Client: Which surface of the target, a KsgA/Dim1 family 16S ribosomal RNA methyltransferase from Alphaproteobacteria, does this antibody Fv cover?

Target: MANPKQLGALFPSSRALARAMAKCALEGLNSQEKILELGAGTGRFTQALIEAGIPEHRLICIEIDPNLGMYLKKKFPKAKIVLGNACALEEALKAEQLSMNIGVVVSGLPMLNFPDLVQKEILRGCFKVLKSKGQFLQFTYSPFTSIRSQCFPLEKTRKCWVFNNFPPATIWSYVLE

Starting binder: VH: DVQLQESGPSLVKPSQTLSLTCSVTGDSITKYEWSWIRKFPGNRLEYMGYVGHNDYTYYNPSLKSRISITRDTSKNQYYLDLNSVTTEDTATYYCANVWGLYWGQGTLVTVSA VL: DIVLTQSPATLSVTPGNSVSLSCRASQSVENLLHWYQQKSHESPRLLIKFASILASGIPSRFSGSGSGTDFTLSINSVETEDFGMYFCQQLSISPSTFGGGTKLEIK

This is the structural model for those sequences.
């Protein structure tokens, strides 16, 4: 039986969400492709990807906060941690001379809180670096989508939801048509 | 258990702003996303919008810029403001979480001169 | 907007008999369809989530089926407390929309 204070502190749904996100990411990859993570934060999704069997060296993580970037480099020394802005994704990756073989983008960004123009710019950069029919994965804490931009011909798919957790969440896949 | 209760005026004059409060007890409103839904005479339900994590909002396009949904985490409350009301806005207004698991009792708001 | 058409508008049933209520969407909503019960002077009560999953605390005589555009709520052996309004809601395509309802009444 979980203490309500411990549930808030542990966020059990967040761990279940991270594992579900990692499973969705694996479904879209071949053995040579990399995963690009946006807004890696403290590395909760990053850790789940590794636990799901993605080799650490196939992870590229974009983080704008220098302190979190240094934390991530220490925690994931074989992953490529790029200090950069997801709105300038191509510039950030080019500056690091990274080879672009990205099969899936995993987003931890609060896309719903961004103005439409910011969402659009992030998506544009992502789909330029993604493989043909590569997935942009995003979650919401509601049954609804987080992506509002209509300027892209996106095929959206609800990959799964993590329910009976607190809070429930939905994982969305977006593919450029 | 999470409980929701709507409060506010039962009568509003045309052209005024309808303002309602949903008081949430039993858990923090920061753990959920919260909706307003209304039921018109004749039993037609309309999803009005929601406020969510980091104060993101979604509003039904049918309400355009007339609607505002906000929250106050220190009071554990969220709010509906509907501007420039007409008699067509007469309805029972419900607060609910976005998953439909918790609903308030509903409050009838009549818009008349 | 997605139109949800519920039929029949009214369904009269003798307690103990079984019934099925229909909800049809104007385009696919996948399995993102909820069923609610609403009795007079009460708030809506979630019965079935995601087309087929029984909500917590709801009796097993309720069940849901369907996907895409055609959905069914079934009540095995209707009890007197089951009379009231039943609504479907789609959550797949914004804005979320509701059906017009089916009134379940005593025959």

Consultant: A patch made largely of loops, including Tyr141 to Phe144, with Arg158 and Trp161 on a strand. Binder residues carry HC or LC for heavy or light chain, unprefixed residues are the target's, and numbering is sequential along each chain. All structures and binding effects here are model predictions, so experiments might disagree.

Client: LC Glu30, in CDR-L1, forms a salt bridge with Arg158. Rate LC E30N as positive, negative or null for affinity.

Consultant: Strongly negative, by prediction. No reliable binding pose emerges, probably because neutral asparagine cannot replace the charge pairing. The starting design remains the incumbent, the best so far, on which each variant builds.

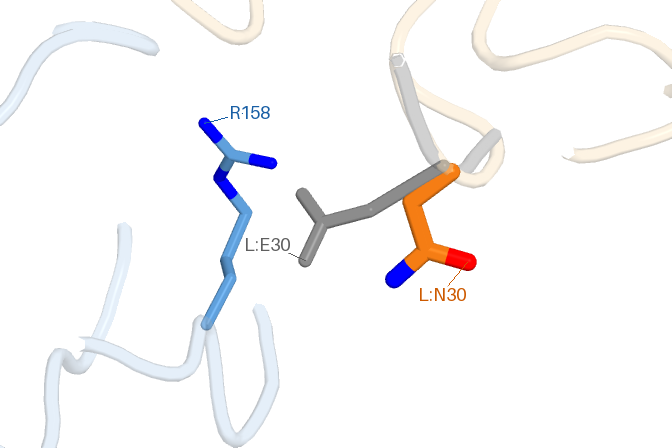
LC E30N beside Arg158, with the old side chain gray, the new one orange and the target blue. In every panel, a dashed line is a polar contact in that particular model; a bond that most other predictions lack is treated as absent in the text.

Client: In CDR-H2, HC His53 grazes Asn113 and HC Tyr58 has no lasting contact. Does HC H53L/Y58N reduce affinity?

Consultant: No, predicted affinity increases, making this the incumbent. HC Leu53 rests against Tyr141, while LC Leu32 gains Pro143 and LC Ser94 gains Phe144, though some other contacts lapse. Better hydrophobic packing is plausible, but neither mutation is isolated.

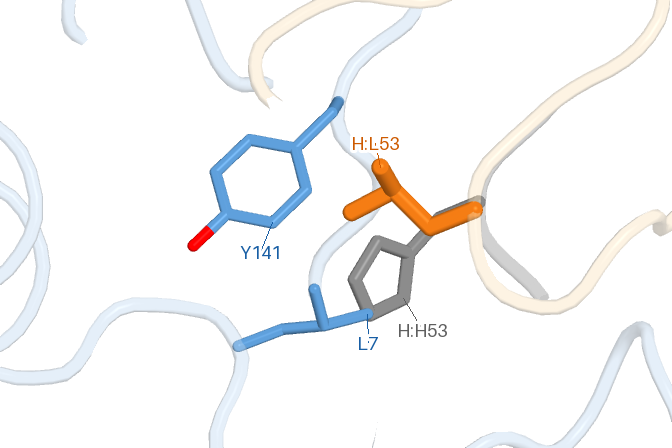
HC H53L with target Leu7 and Tyr141.

Client: HC Tyr32 touches Phe166, LC Asn31 touches Trp161, and HC Leu101 has no steady partner. Describe the affinity change from HC Y32N/L101R with LC N31T.

Consultant: Predicted affinity falls sharply, with no dependable pose. The lost ring or added charge could be responsible.

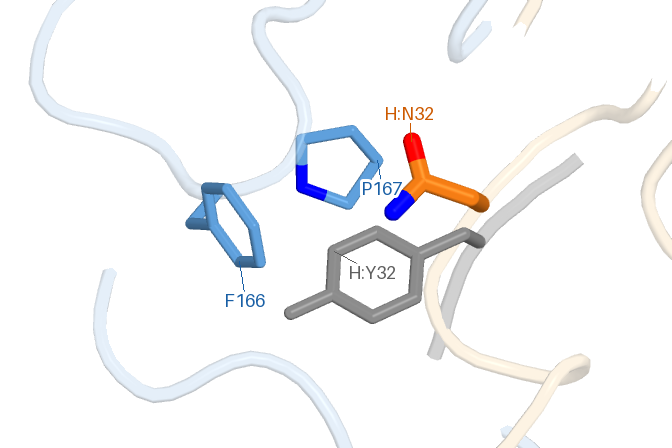
HC Y32N with Phe166 and Pro167.

Client: LC Leu32 lies against Pro143, Arg158 and Trp161. Is LC L32S enhancing, neutral or detrimental?

Consultant: Detrimental, as modelled. Serine hydrogen-bonds to Arg158, but the LC Glu30 salt bridge and HC Trp99's bond to Tyr141 disappear. A small polar group seems a poor trade for leucine's bulk.

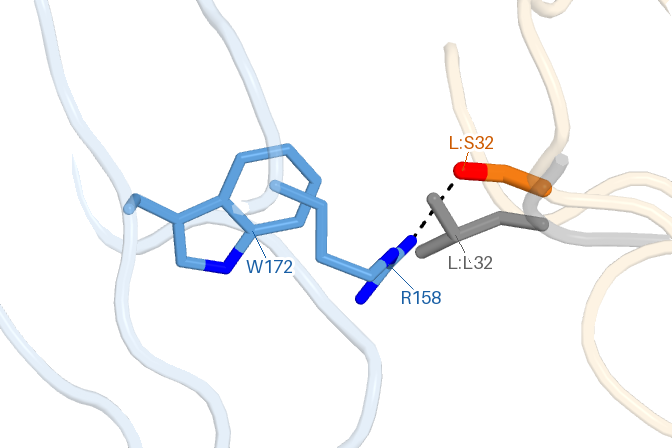
LC L32S with Arg158 and Trp172.

Client: HC Leu101 and HC Tyr102, in CDR-H3, lack stable contacts, and LC Ser96 brushes Phe144. Can HC L101I/Y102R with LC S96R out-bind the incumbent?

Consultant: No, it is predicted to fall far short, without a convincing pose. Arginine may crowd Phe144, though the other mutations could contribute.

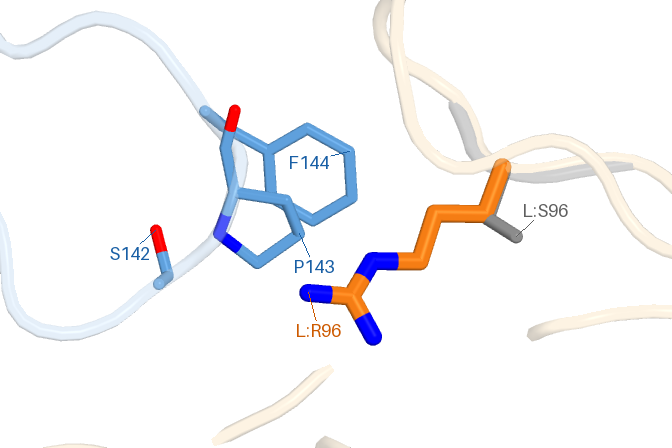
LC S96R with Ser142, Pro143 and Phe144.

Client: LC Asn31 sits against Trp161. What is the expected outcome of LC N31S?

Consultant: Improved binding is expected, and this becomes the incumbent. Serine also touches Trp161, so the contacts alone don't explain the gain.

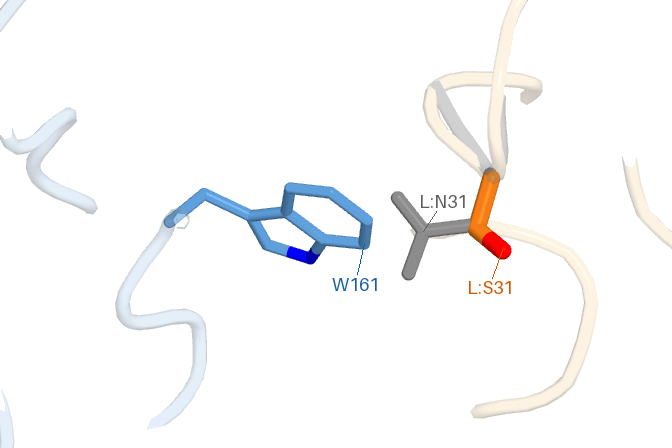
LC N31S with Trp161.

Client: HC Tyr50 meets Phe144 and hydrogen-bonds to Thr145, HC Tyr102 skims Phe166, and LC Ser31 touches Trp161. Rate HC Y50F/Y102G with LC S31T.

Consultant: Negative, the predictions say. Phenylalanine contacts Ser142 and Phe144, glycine has no steady partner, and threonine keeps Trp161. Losing the hydroxyl's bond to Thr145 may hurt despite new bonds to Asn113, but the effects aren't separable.

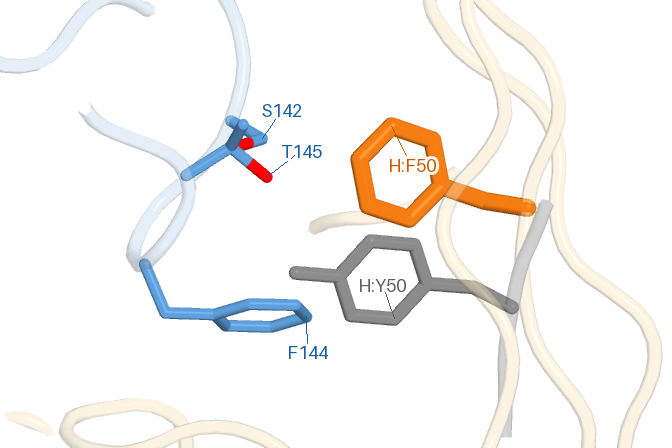
HC Y50F with Ser142, Phe144 and Thr145.

Client: LC Glu30 pairs with Arg158, LC Leu32 contacts Arg158 and Trp161, and framework LC Lys49 grazes Phe163. Does LC E30Y/L32G/K49Y reduce affinity?

Consultant: Yes, computed affinity drops greatly, and the binder shifts. LC Tyr49 meets Phe163, but LC Tyr30 holds nothing and LC Gly32 scarcely reaches Trp161. Giving up both charge pairing and packing at Arg158 is the likely cost.

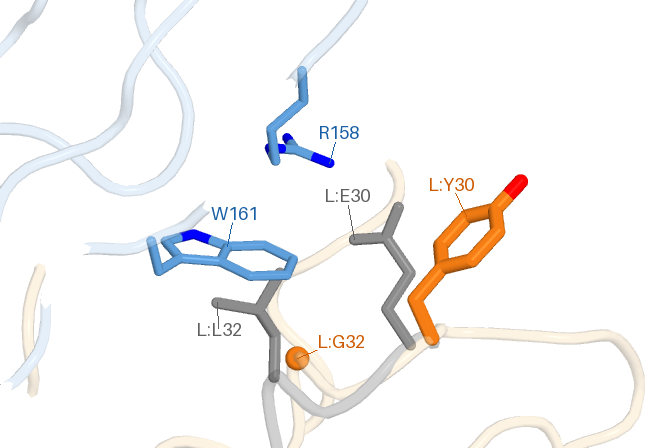
LC E30Y/L32G with Arg158 and Trp161.

Client: HC Tyr32, in CDR-H1, now rests on Pro167, HC Tyr102 skims Phe166, and LC Ile93 brushes Phe144. Describe the change from HC Y32Q/Y102S with LC I93V.

Consultant: Predicted affinity rises, and all three carry forward. Glutamine keeps Pro167, serine makes no lasting contact, and valine still brushes Phe144. HC Val98 gains Phe144, which may help, but no single mutation earns the credit.

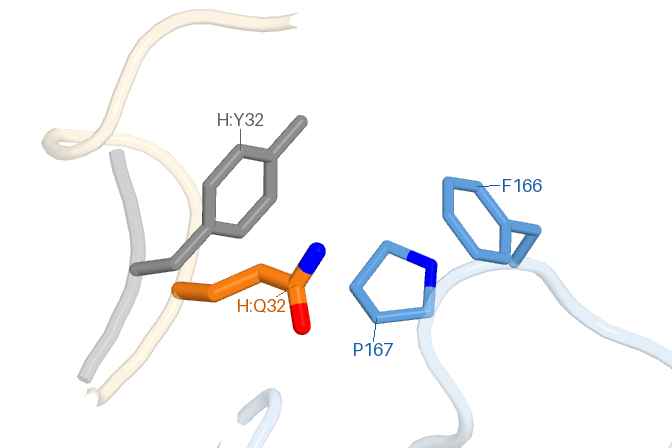
HC Y32Q with Phe166 and Pro167.

Client: HC Tyr56 lies along Thr145 and Arg148. Classify the effect of HC Y56F.

Consultant: About neutral in the model, so the incumbent stays. Phenylalanine keeps both contacts, suggesting the hydroxyl adds little.

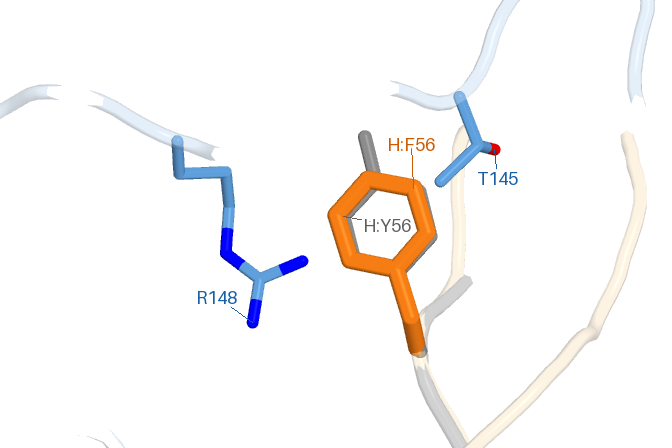
HC Y56F with Thr145 and Arg148.

Client: HC Leu101 now leans on Pro168. Can HC L101V out-bind the incumbent?

Consultant: No, its predicted binding is far weaker. Valine only grazes Phe166 and is probably too short to reach Pro168.

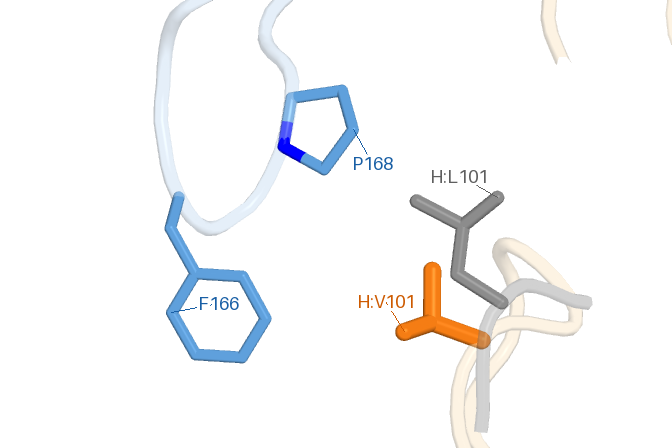
HC L101V with Phe166 and Pro168.

Client: HC Asn54 touches Asn113. HC Trp99 covers Tyr141 to Pro143, Pro168 and Ala169, hydrogen-bonding to the Tyr141 and Pro168 backbones. What is expected of HC N54Q/W99I?

Consultant: Greatly diminished binding is expected, with no trustworthy pose. Isoleucine lacks the indole's broad face and hydrogen-bond donor, a likely cause, although HC N54Q may contribute.

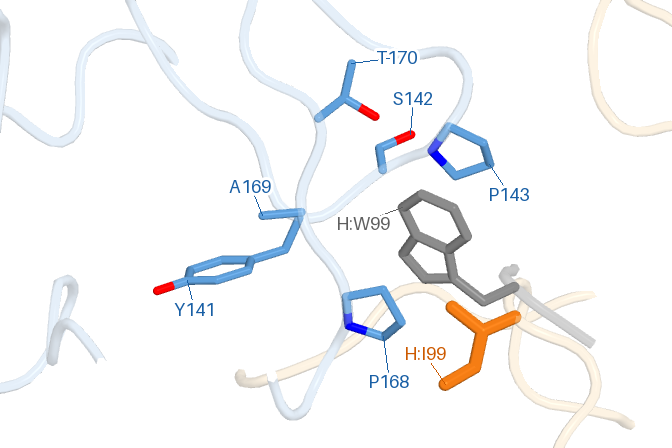
HC W99I with Tyr141 to Pro143 and Pro168 to Thr170.

Client: HC Trp99 spans those same segments, and LC Leu32 contacts Arg158 and Trp161. Rate HC W99Y with LC L32W.

Consultant: Negative for predicted affinity. Both new rings retain most of the packing, and tyrosine bonds to Thr170 and the Ser142 backbone. However, the pose moves and HC Glu33 loses its hydrogen bonds to Ser142 and Thr145, suggesting a poorer overall fit.

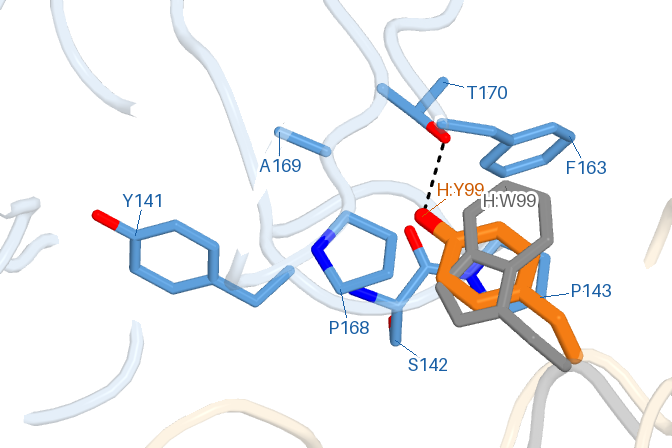
HC W99Y with Tyr141 to Pro143, Phe163 and Pro168 to Thr170.

Client: With LC Leu32 still against Arg158 and Trp161, does LC L32I reduce affinity?

Consultant: No, modelled affinity seems steady, and the incumbent stays. Isoleucine keeps both partners, so a medium aliphatic side chain appears sufficient.

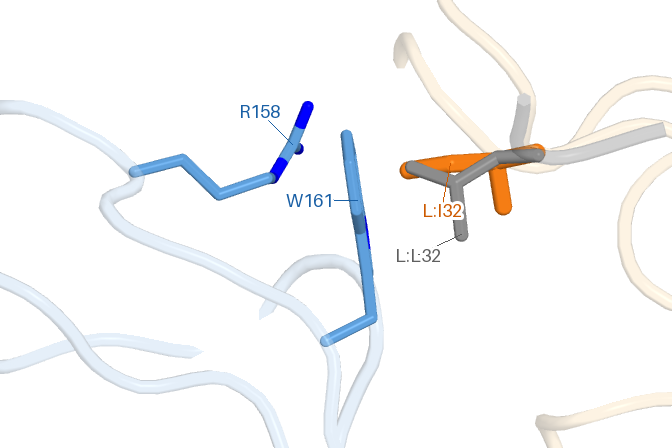
LC L32I with Arg158 and Trp161.

Client: HC Lys31 brushes Tyr141 and Pro167, HC Leu53 now contacts Leu112, and HC Leu101 meets Pro168. Describe the change from HC K31V/L53R/L101Y.

Consultant: Predicted affinity falls steeply. Valine reaches Phe166, arginine meets Tyr141 and tyrosine keeps Pro168, but HC Val98 loses Phe144 and LC Phe50 loses Pro168. Added bulk, or charge in a hydrophobic spot, may disturb the fit.

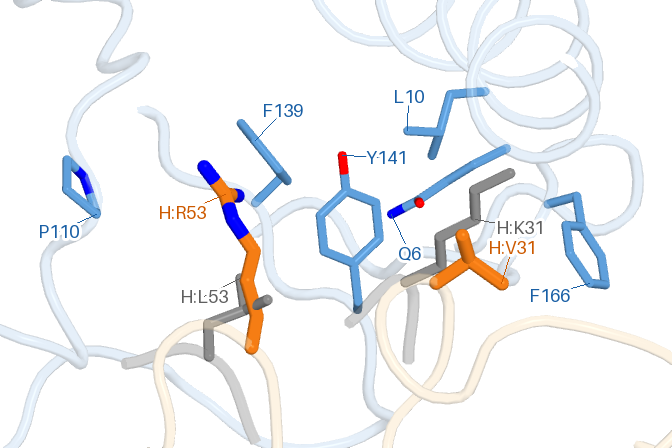
HC K31V/L53R with target Gln6, Leu10, Pro110, Phe139, Tyr141 and Phe166.

Client: HC Leu53 rests on Leu112. Can HC L53M out-bind the incumbent?

Consultant: Yes, by prediction, and it takes over. Methionine touches both Leu112 and Asn113, perhaps because its longer, flexible chain follows this helical surface better.

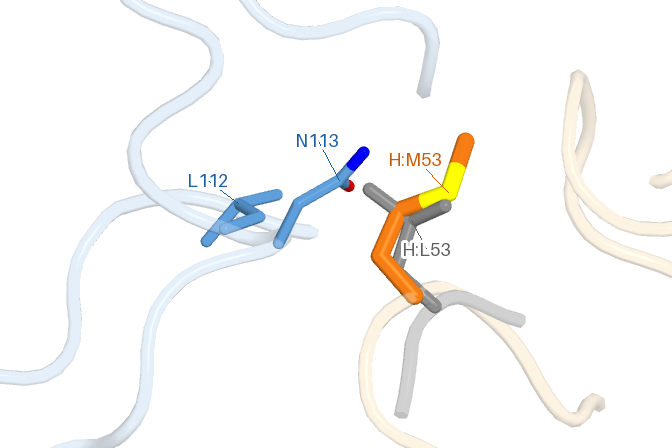
HC L53M with Leu112 and Asn113.

Client: HC Tyr56 contacts Thr145 and Arg148, LC Glu30 pairs with Arg158 and touches Trp161, and LC Ser92 has a backbone hydrogen bond to Arg158. What is expected of HC Y56L with LC E30M/S92Q?

Consultant: Diminished binding is expected. Glutamine adds a bond to Arg158, but methionine keeps only Trp161, leucine disengages, and HC Met53 loses Asn113. The missing salt bridge and ring probably outweigh the new bond.

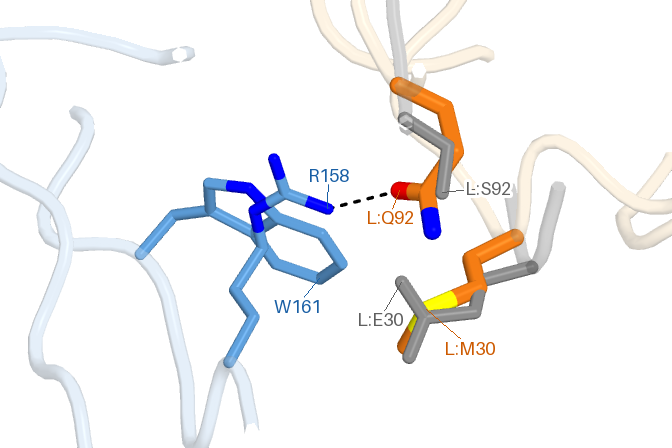
LC E30M/S92Q with Arg158 and Trp161.

Client: Which design is best overall?

Consultant: The one carrying HC Y32Q/H53M/Y58N/Y102S and LC N31S/I93V. It is predicted to bind far better than the start, with a confidently modelled interface.

Final binder: VH: DVQLQESGPSLVKPSQTLSLTCSVTGDSITKQEWSWIRKFPGNRLEYMGYVGMNDYTNYNPSLKSRISITRDTSKNQYYLDLNSVTTEDTATYYCANVWGLSWGQGTLVTVSA VL: DIVLTQSPATLSVTPGNSVSLSCRASQSVESLLHWYQQKSHESPRLLIKFASILASGIPSRFSGSGSGTDFTLSINSVETEDFGMYFCQQLSVSPSTFGGGTKLEIK

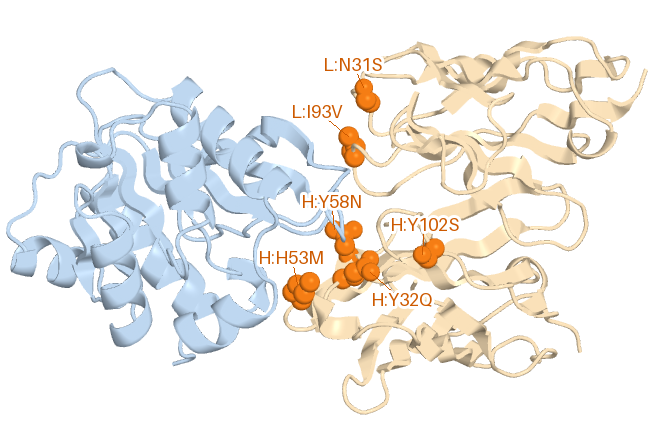
The final complex, with the target pale blue, the binder pale orange and side chains that differ from the start as orange spheres.

Client: What does this target want from a binder?

Consultant: On the heavy chain, the predictions favor tryptophan at HC 99 bridging the Tyr141 and Pro168 segments, leucine at HC 101 reaching Pro168, and flexible, hydrophobic methionine at HC 53 against Leu112 and Asn113. Around Thr145, they suggest keeping the hydrogen bonds of HC Glu33 and HC Tyr50, plus an aromatic ring at HC 56.

Along the strand bearing Arg158 and Trp161, they favor acidic glutamate at LC 30, small serine at LC 31, and leucine or isoleucine at LC 32.

They argue against removing the salt bridge or shrinking HC 101 or LC 32. Replacing HC Trp99 also looks risky, as does arginine at HC 53, HC 101, HC 102 or LC 96, though that evidence comes only from combined mutations.